Fitting a minibinder to an acyl carrier protein

How can a small protein grip a surface where oily and polar groups sit side by side? On the acyl carrier protein from Sphingobium, the site in question mixes methionine, leucine and phenylalanine with serine, histidine and glutamate. A binder has to cover the nonpolar side chains without leaving polar groups cut off from both water and hydrogen-bond partners. All structures and effects described here are computed, with each design judged at its modelled interface, and none is measured.

The target sequence is: MARGGDIGMADVAALFADVFGIPAETVESATSADDVGTWDSMGHLVLIQTIEERFRITLEMNEMFEIVDAGSALTVLQRHGASGHA

The starting minibinder, 75 residues long, is: SSVRERLRAVFRPVYERLKDKFPIPEEEFERFVDGAAEIFERKGLDPEEEGLEFLKNFPGFPEEMREEIRRIIAQ

Here is the predicted structure of the unmutated complex.
Amino acid sequence: MARGGDIGMADVAALFADVFGIPAETVESATSADDVGTWDSMGHLVLIQTIEERFRITLEMNEMFEIVDAGSALTVLQRHGASGHA
Amino acid sequence: SSVRERLRAVFRPVYERLKDKFPIPEEEFERFVDGAAEIFERKGLDPEEEGLEFLKNFPGFPEEMREEIRRIIAQ
Repeated sequence: MARGGDIGMADVAALFADVFGIPAETVESATSADDVGTWDSMGHLVLIQTIEERFRITLEMNEMFEIVDAGSALTVLQRHGASGHA
Repeated sequence: SSVRERLRAVFRPVYERLKDKFPIPEEEFERFVDGAAEIFERKGLDPEEEGLEFLKNFPGFPEEMREEIRRIIAQ
């Protein structure tokens, strides 16, 4: 996939590995806090901060709540990546 | 007063009722307030206007705790 705005599950998997300390290869669309012990209240705050810093985007408040699994994280990132890179 | 102090004041009544069912140490409450305040400062959010909505919808709490938070705020 071309760089410069194309974001895929591999990018989310790398993000989750860095934030939660889990192997990237274990990340699936349905991977949620139920599956990840380090994804607690503080883990979610760190996830939000890391997304904004790494991808250089500003999440709306409702988007911070939308992210509940790897799939929803990807959806939110793609929404910003497709619109923010040009 | 600071965003952190204002946010703490908004969150504290919920925390005090939540403690009846969940053993949440003051230290953990304060850490959450600090992290949330950092977000509020960065985004320019108003603690009094946005604080309870943030708390009600925050997905990082265990399911039973989220249900109780929503119940408390709905009262």

The binder meets the target with its second helix, its third helix and the loop that follows. Helix 2 faces target Ser41, Met42, Leu45, Glu52 and Met64. Helix 3 lies against target Met61, Met64 and Phe65, and the loop touches target Ser41, His44, Leu45 and Phe65. Every mutation is in the binder. Each mutant is compared with the parent sequence, meaning the best design so far.

We begin in the loop with p.Phe58His, which is expected to enhance affinity. Phenylalanine here rests against target Ser41, His44 and Leu45. Histidine keeps these contacts and adds a hydrogen bond to the backbone of Ser41, while binder Phe32 gains contact with target Met42 and binder Ile39 with target Leu45. A flat ring with a polar edge seems well suited to this partly polar spot. His58 enters the parent sequence.

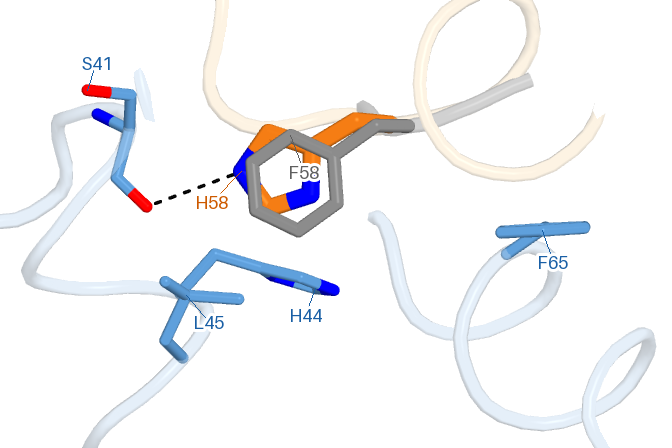
Binder p.Phe58His with target Ser41, His44, Leu45 and Phe65, showing the old side chain in gray, the new in orange and target residues in blue. Only one of the repeated predictions is pictured each time, with dashes for its possible hydrogen bonds; the description keeps to bonds found in a majority of the models.

In helix 2, p.Phe32Ser is predicted to be very damaging. The parent's ring spans target Ser41, Met42 and Leu45, whereas the serine mutant cannot be placed reliably on the target. Serine is probably too short to cover that surface.

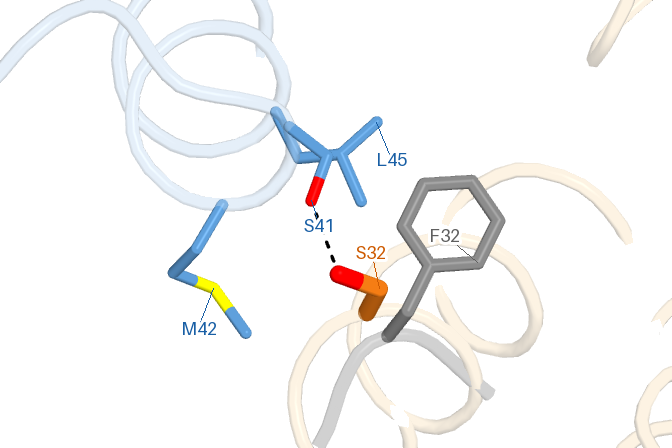
Binder p.Phe32Ser beside target Ser41, Met42 and Leu45.

One helical turn along, p.Ala36Pro is expected to reduce affinity sharply. Alanine only grazes target Leu45, and with proline the modelled complex becomes uncertain. Proline lacks the amide hydrogen that a helix uses for backbone hydrogen bonding, so distortion of helix 2 is a likely cause.

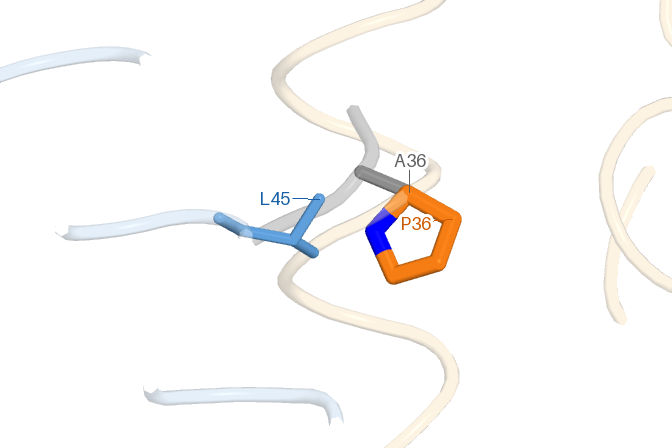
Binder p.Ala36Pro beside target Leu45.

With p.Phe32Glu, predicted binding is weaker. Glutamate still touches target Ser41 and forms a hydrogen bond to it, but the ring's contacts with target Met42 and Leu45 are gone. The polar bond apparently does not repay the lost nonpolar cover.

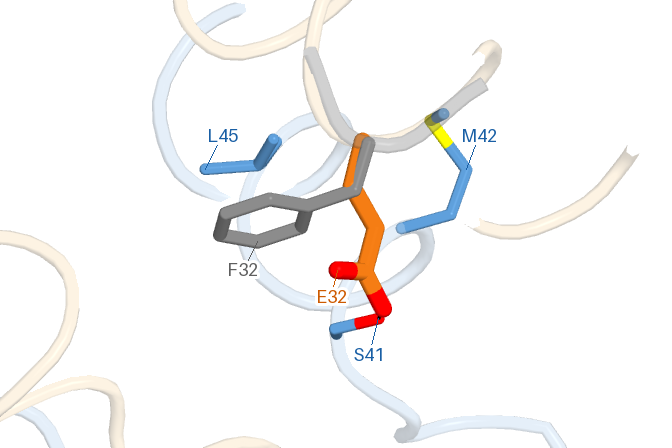
Binder p.Phe32Glu with target Ser41, Met42 and Leu45.

The loop mutant p.Gly60Ile is expected to be a much weaker binder. Glycine makes a backbone-to-backbone hydrogen bond with target Ser41. Isoleucine retains it and adds contact with target Ala33, Trp39, Asp40, Ser41 and His44. Elsewhere, however, binder Phe32 loses target Met42, binder Leu45 replaces binder Glu53 against target Met61, and binder Glu38 approaches the like charge of target Glu53. Making room for a side chain may shift the whole binder, so extra local contact need not mean a better fit.

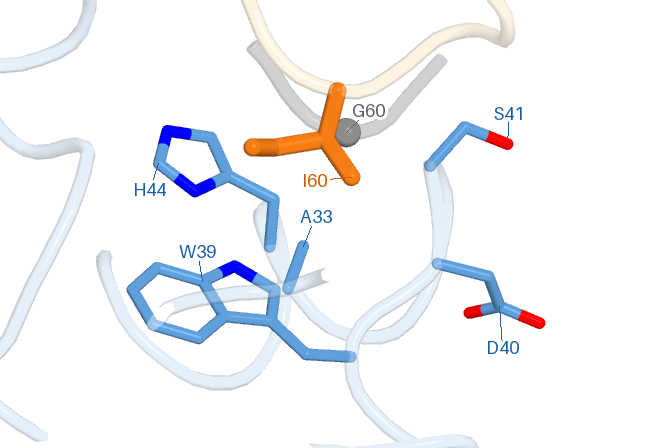
Binder p.Gly60Ile with target Ala33, Trp39, Asp40, Ser41 and His44.

In helix 3, p.Phe54Thr is expected to hurt badly. Phenylalanine sits among target Leu45, Met64 and Phe65, a thoroughly nonpolar group, and the threonine mutant has no dependable binding position. A short side chain with a hydroxyl would plausibly leave this pocket underfilled.

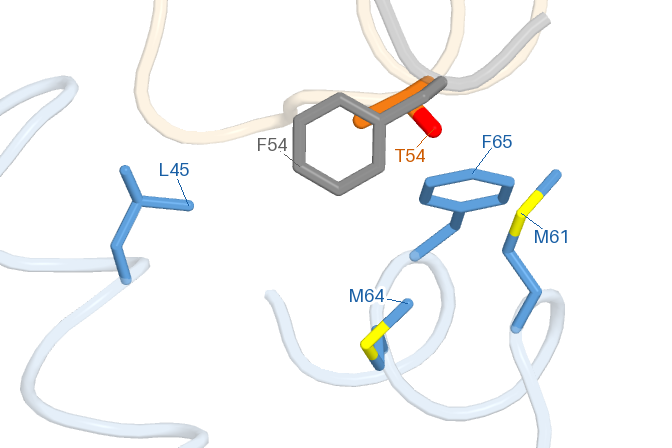
Binder p.Phe54Thr, laid onto the parent's pose, with target Leu45, Met61, Met64 and Phe65.

Predicted binding is far weaker for p.Pro59Thr. This loop proline lies against target His44, Phe65 and Val68. Threonine keeps the latter two contacts and hydrogen-bonds to target His44 and the backbone of target Ile67. Yet binder Phe32 loses target Met42, and binder Leu45 takes over from binder Glu53 at target Met61. Proline's ring restricts the backbone and may hold the loop in a shape that matters more than the added bonds.

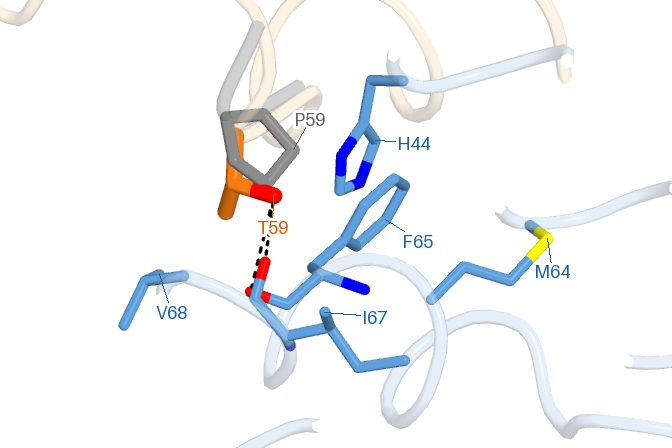
Binder p.Pro59Thr with target His44, Met64, Phe65, Ile67 and Val68.

The mutation p.His58Ala is predicted to be highly damaging. A methyl group can supply neither histidine's hydrogen bond to the backbone of target Ser41 nor its broad contact with target Ser41, His44 and Leu45, and no trustworthy complex emerges. Since phenylalanine supports a modelled interface here, the missing ring is probably the larger loss.

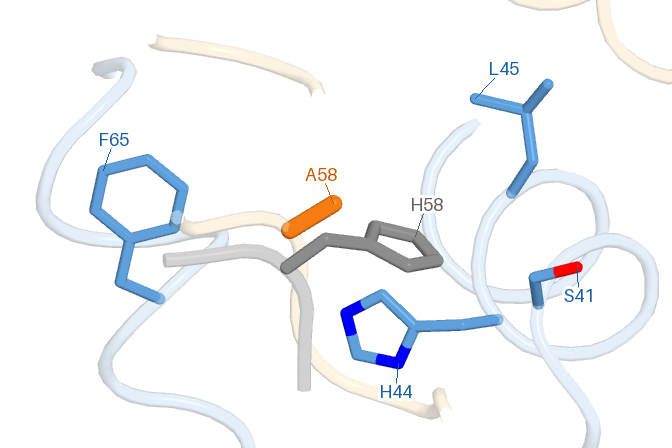
Binder p.His58Ala with target Ser41, His44, Leu45 and Phe65.

Back in helix 2, p.Phe32Ile is expected to weaken binding greatly. The parent's contacts with target Ser41, Met42 and Leu45 give way to an uncertain placement of the binder. Isoleucine is hydrophobic, but it branches next to the backbone and may lack the reach and shape needed here.

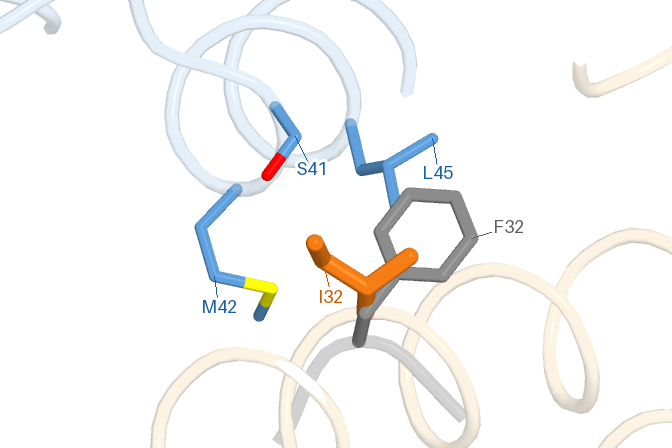
Binder p.Phe32Ile beside target Ser41, Met42 and Leu45.

Its isomer, in p.Phe32Leu, is expected to give a much weaker binder too. Leucine merely brushes target Leu45 and no longer reaches target Ser41 or Met42. That it fares worse than charged glutamate, which does reach Ser41, suggests that hydrophobicity alone is a poor guide at this position.

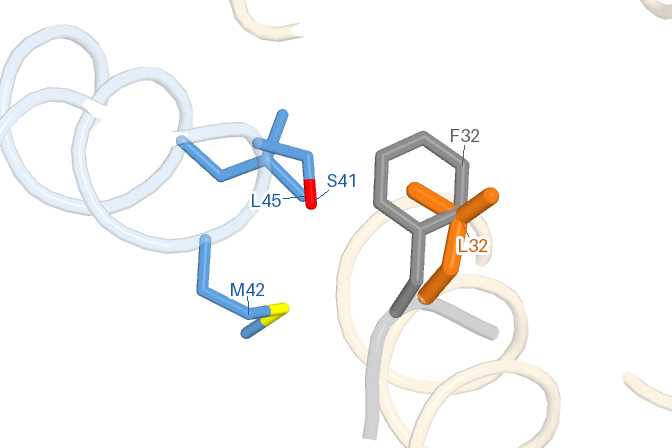
Binder p.Phe32Leu with target Ser41, Met42 and Leu45.

For p.Gly60Tyr, a large drop in affinity is predicted. The parent's glycine lets the loop backbone bond directly to target Ser41, but with tyrosine the docking is unresolved. There may be too little room for a ring where the chains come so close.

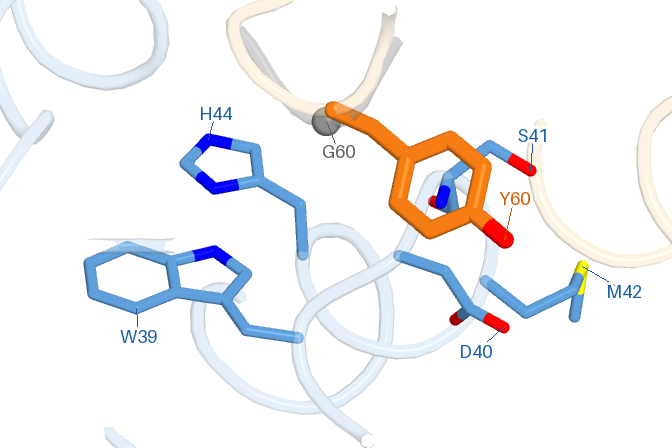
Binder p.Gly60Tyr, laid onto the parent's pose, with target Trp39, Asp40, Ser41, Met42 and His44.

Next door, p.Pro59Leu is expected to hurt considerably. Leucine might seem a natural partner for target Phe65 and Val68, which proline touches along with target His44, yet the mutant yields no reliable complex. Polar and nonpolar replacements both fare poorly, which points to proline's compact shape or rigidity.

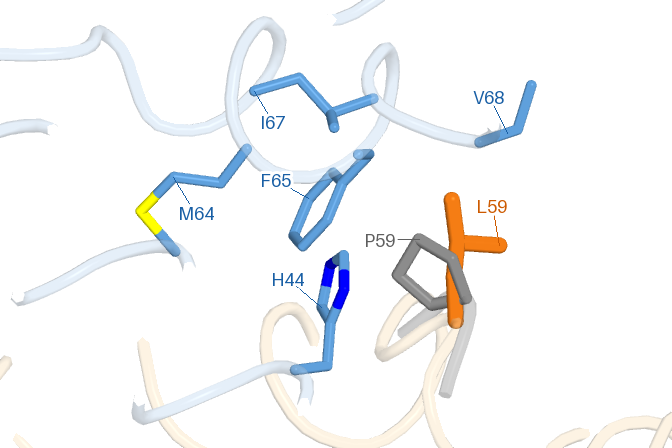
Binder p.Pro59Leu with target His44, Met64, Phe65, Ile67 and Val68.

The mutation p.Gly60Leu is expected to reduce affinity steeply. The binder's position becomes doubtful, and with it the backbone hydrogen bond to target Ser41. Each bulky residue tried here could crowd the target or prevent a backbone bend that glycine adopts easily, and the contacts cannot separate these explanations.

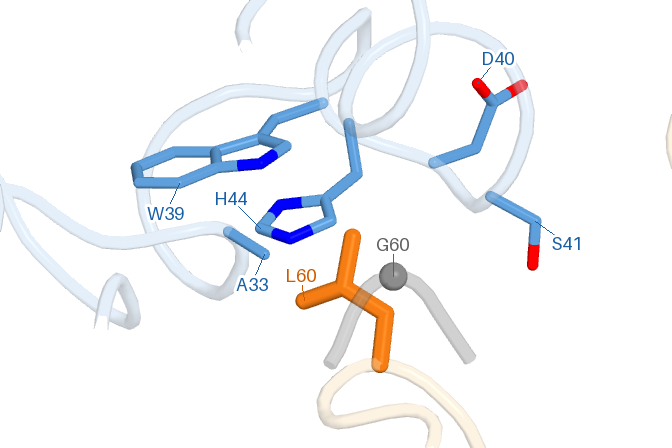
Binder p.Gly60Leu with target Ala33, Trp39, Asp40, Ser41 and His44.

In helix 2, p.Ala36Val is expected to make a much stronger binder. Where alanine only skims target Leu45, valine sits firmly against it, and binder Phe54 gains contact with target Met61. The extra methyl groups probably fill a nonpolar gap while preserving the backbone hydrogen bonding that proline would interrupt. Val36 joins His58 in the parent sequence.

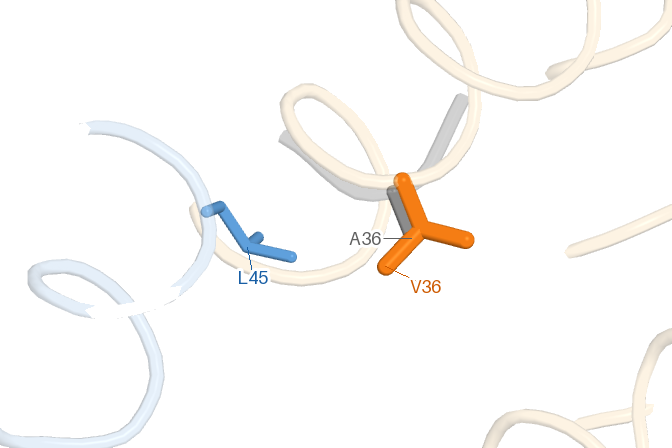
Binder p.Ala36Val beside target Leu45.

Farther along that helix, p.Lys43His is predicted to be advantageous. Lysine forms a salt bridge with target Glu52, hydrogen-bonds to the backbone of target Leu59 and touches target Met64. Histidine gives up the salt bridge and the backbone bond, instead hydrogen-bonding to Glu52 and resting against both Glu52 and Met64. Binder Phe54 also loses contact with Met64. The contacts do not clearly explain the gain, though a ring may suit this polar and nonpolar boundary better than a flexible chain. His43 is carried forward.

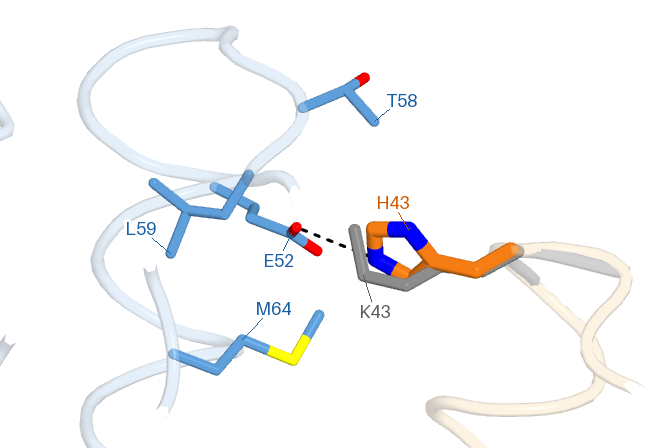
Binder p.Lys43His with target Glu52, Thr58, Leu59 and Met64.

Against this updated parent sequence, p.Phe32Met is expected to reduce affinity. Methionine reaches target Ser41, Met42 and Leu45 just as phenylalanine does, so the contacts alone do not account for the decline. A rigid, flat ring may cover them more closely and lose less freedom on binding.

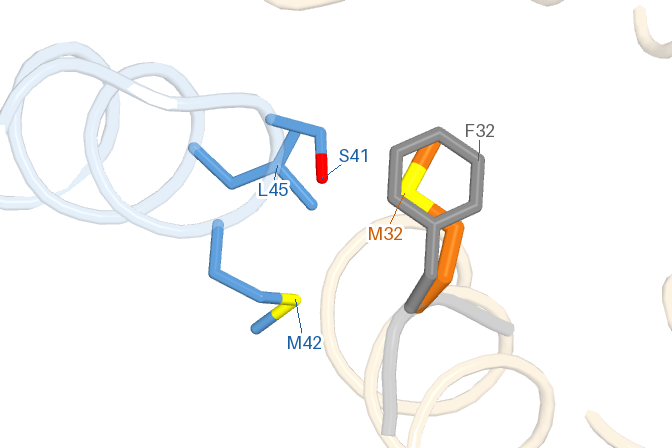
Binder p.Phe32Met with target Ser41, Met42 and Leu45.

In helix 3, p.Glu50Gln is predicted to be tolerated, with essentially unchanged binding. Glutamate makes only glancing contact with target Met61, and the neutral glutamine settles more fully against it. Neither the charge nor this closer contact appears to matter much, and the parent sequence keeps Glu50.

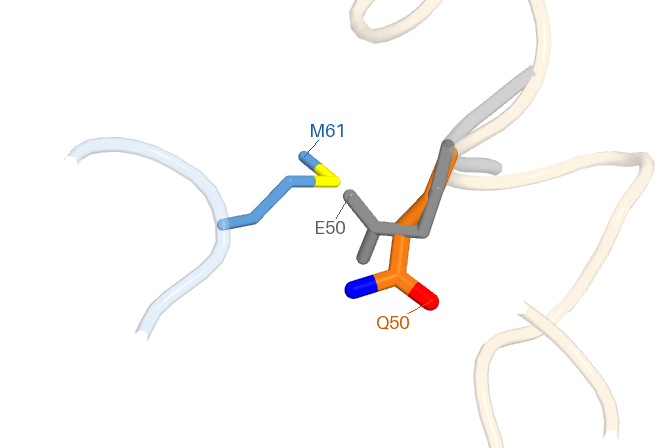
Binder p.Glu50Gln beside target Met61.

Predicted binding is weaker with the loop mutation p.Phe61Tyr. Both rings touch target Ser41, and the added hydroxyl gains no hydrogen bond to the target. Binder Pro59 meanwhile loses target Val68, suggesting that accommodating the hydroxyl nudges the loop out of place.

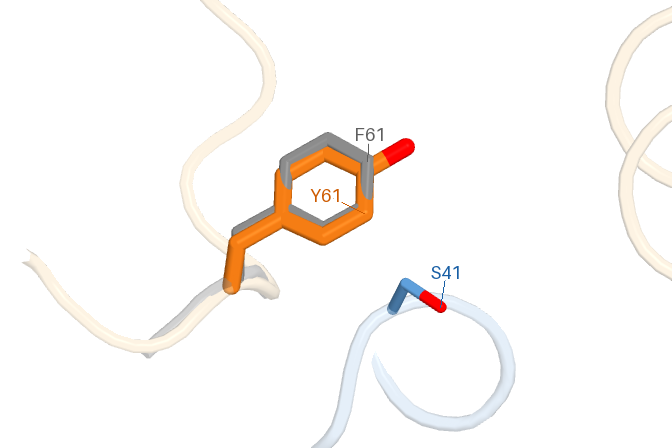
Binder p.Phe61Tyr beside target Ser41.

The helix 3 mutation p.Phe54Val is expected to hurt. Phenylalanine now contacts target Leu45, Met61 and Phe65, whereas valine loses Leu45 and only brushes the other two. Binder Glu50 also replaces binder Glu53 against target Met61. As with threonine, the side chain seems too short for the pocket. The milder penalty could reflect valine's nonpolar character, but the two mutants have different parents.

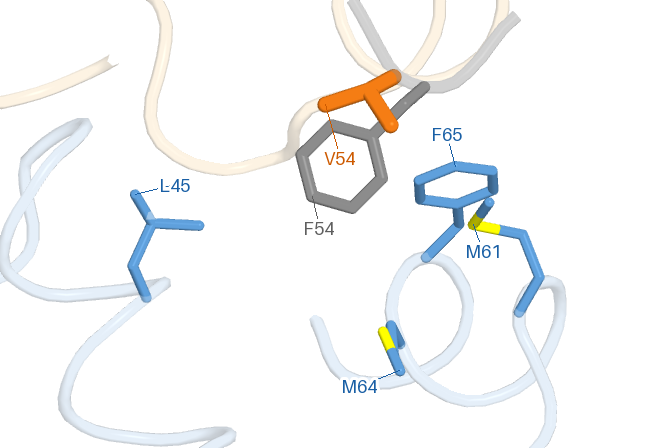
Binder p.Phe54Val with target Leu45, Met61, Met64 and Phe65.

The best design overall combines p.Ala36Val, p.Lys43His and p.Phe58His. Its interface is modelled with confidence, and it is expected to be a much stronger binder than the starting design.

Its sequence is: SSVRERLRAVFRPVYERLKDKFPIPEEEFERFVDGVAEIFERHGLDPEEEGLEFLKNHPGFPEEMREEIRRIIAQ

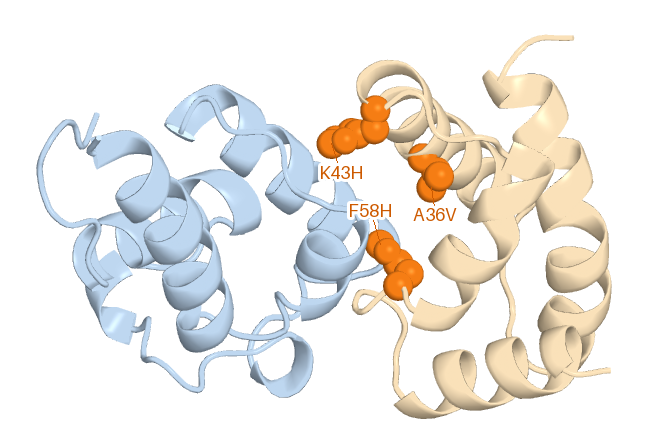
The whole final complex, with the target pale blue, the binder pale orange and the side chains that differ from the start as orange spheres.

For this target, the predictions favor close nonpolar cover around its Leu45. Binder position 32 does best with phenylalanine, spanning target Ser41, Met42 and Leu45. Position 36 favors valine, and position 54 a large nonpolar ring that reaches from target Leu45 to Met61 and Phe65. Binder Ile39 adds to this cover, although it is untested by mutation.

Where polar and nonpolar groups meet, the predictions favor rings that can hydrogen-bond: binder His58 at the backbone of target Ser41, and binder His43 at target Glu52, near the modelled salt bridges from binder Arg42 to target Glu52 and Glu53. The loop does best with Pro59 against target His44, Phe65 and Val68, followed by Gly60 and Phe61 at target Ser41. Binder position 50 accepts either glutamate or glutamine.

The predictions argue against giving up the rings at binder positions 32, 54 and 58, putting proline at 36, replacing Pro59, adding bulk at 60 or adding a hydroxyl to the ring at 61. They favor a new hydrogen bond when a snug fit comes with it, and disfavor one gained at the cost of nonpolar cover or the shape of the loop.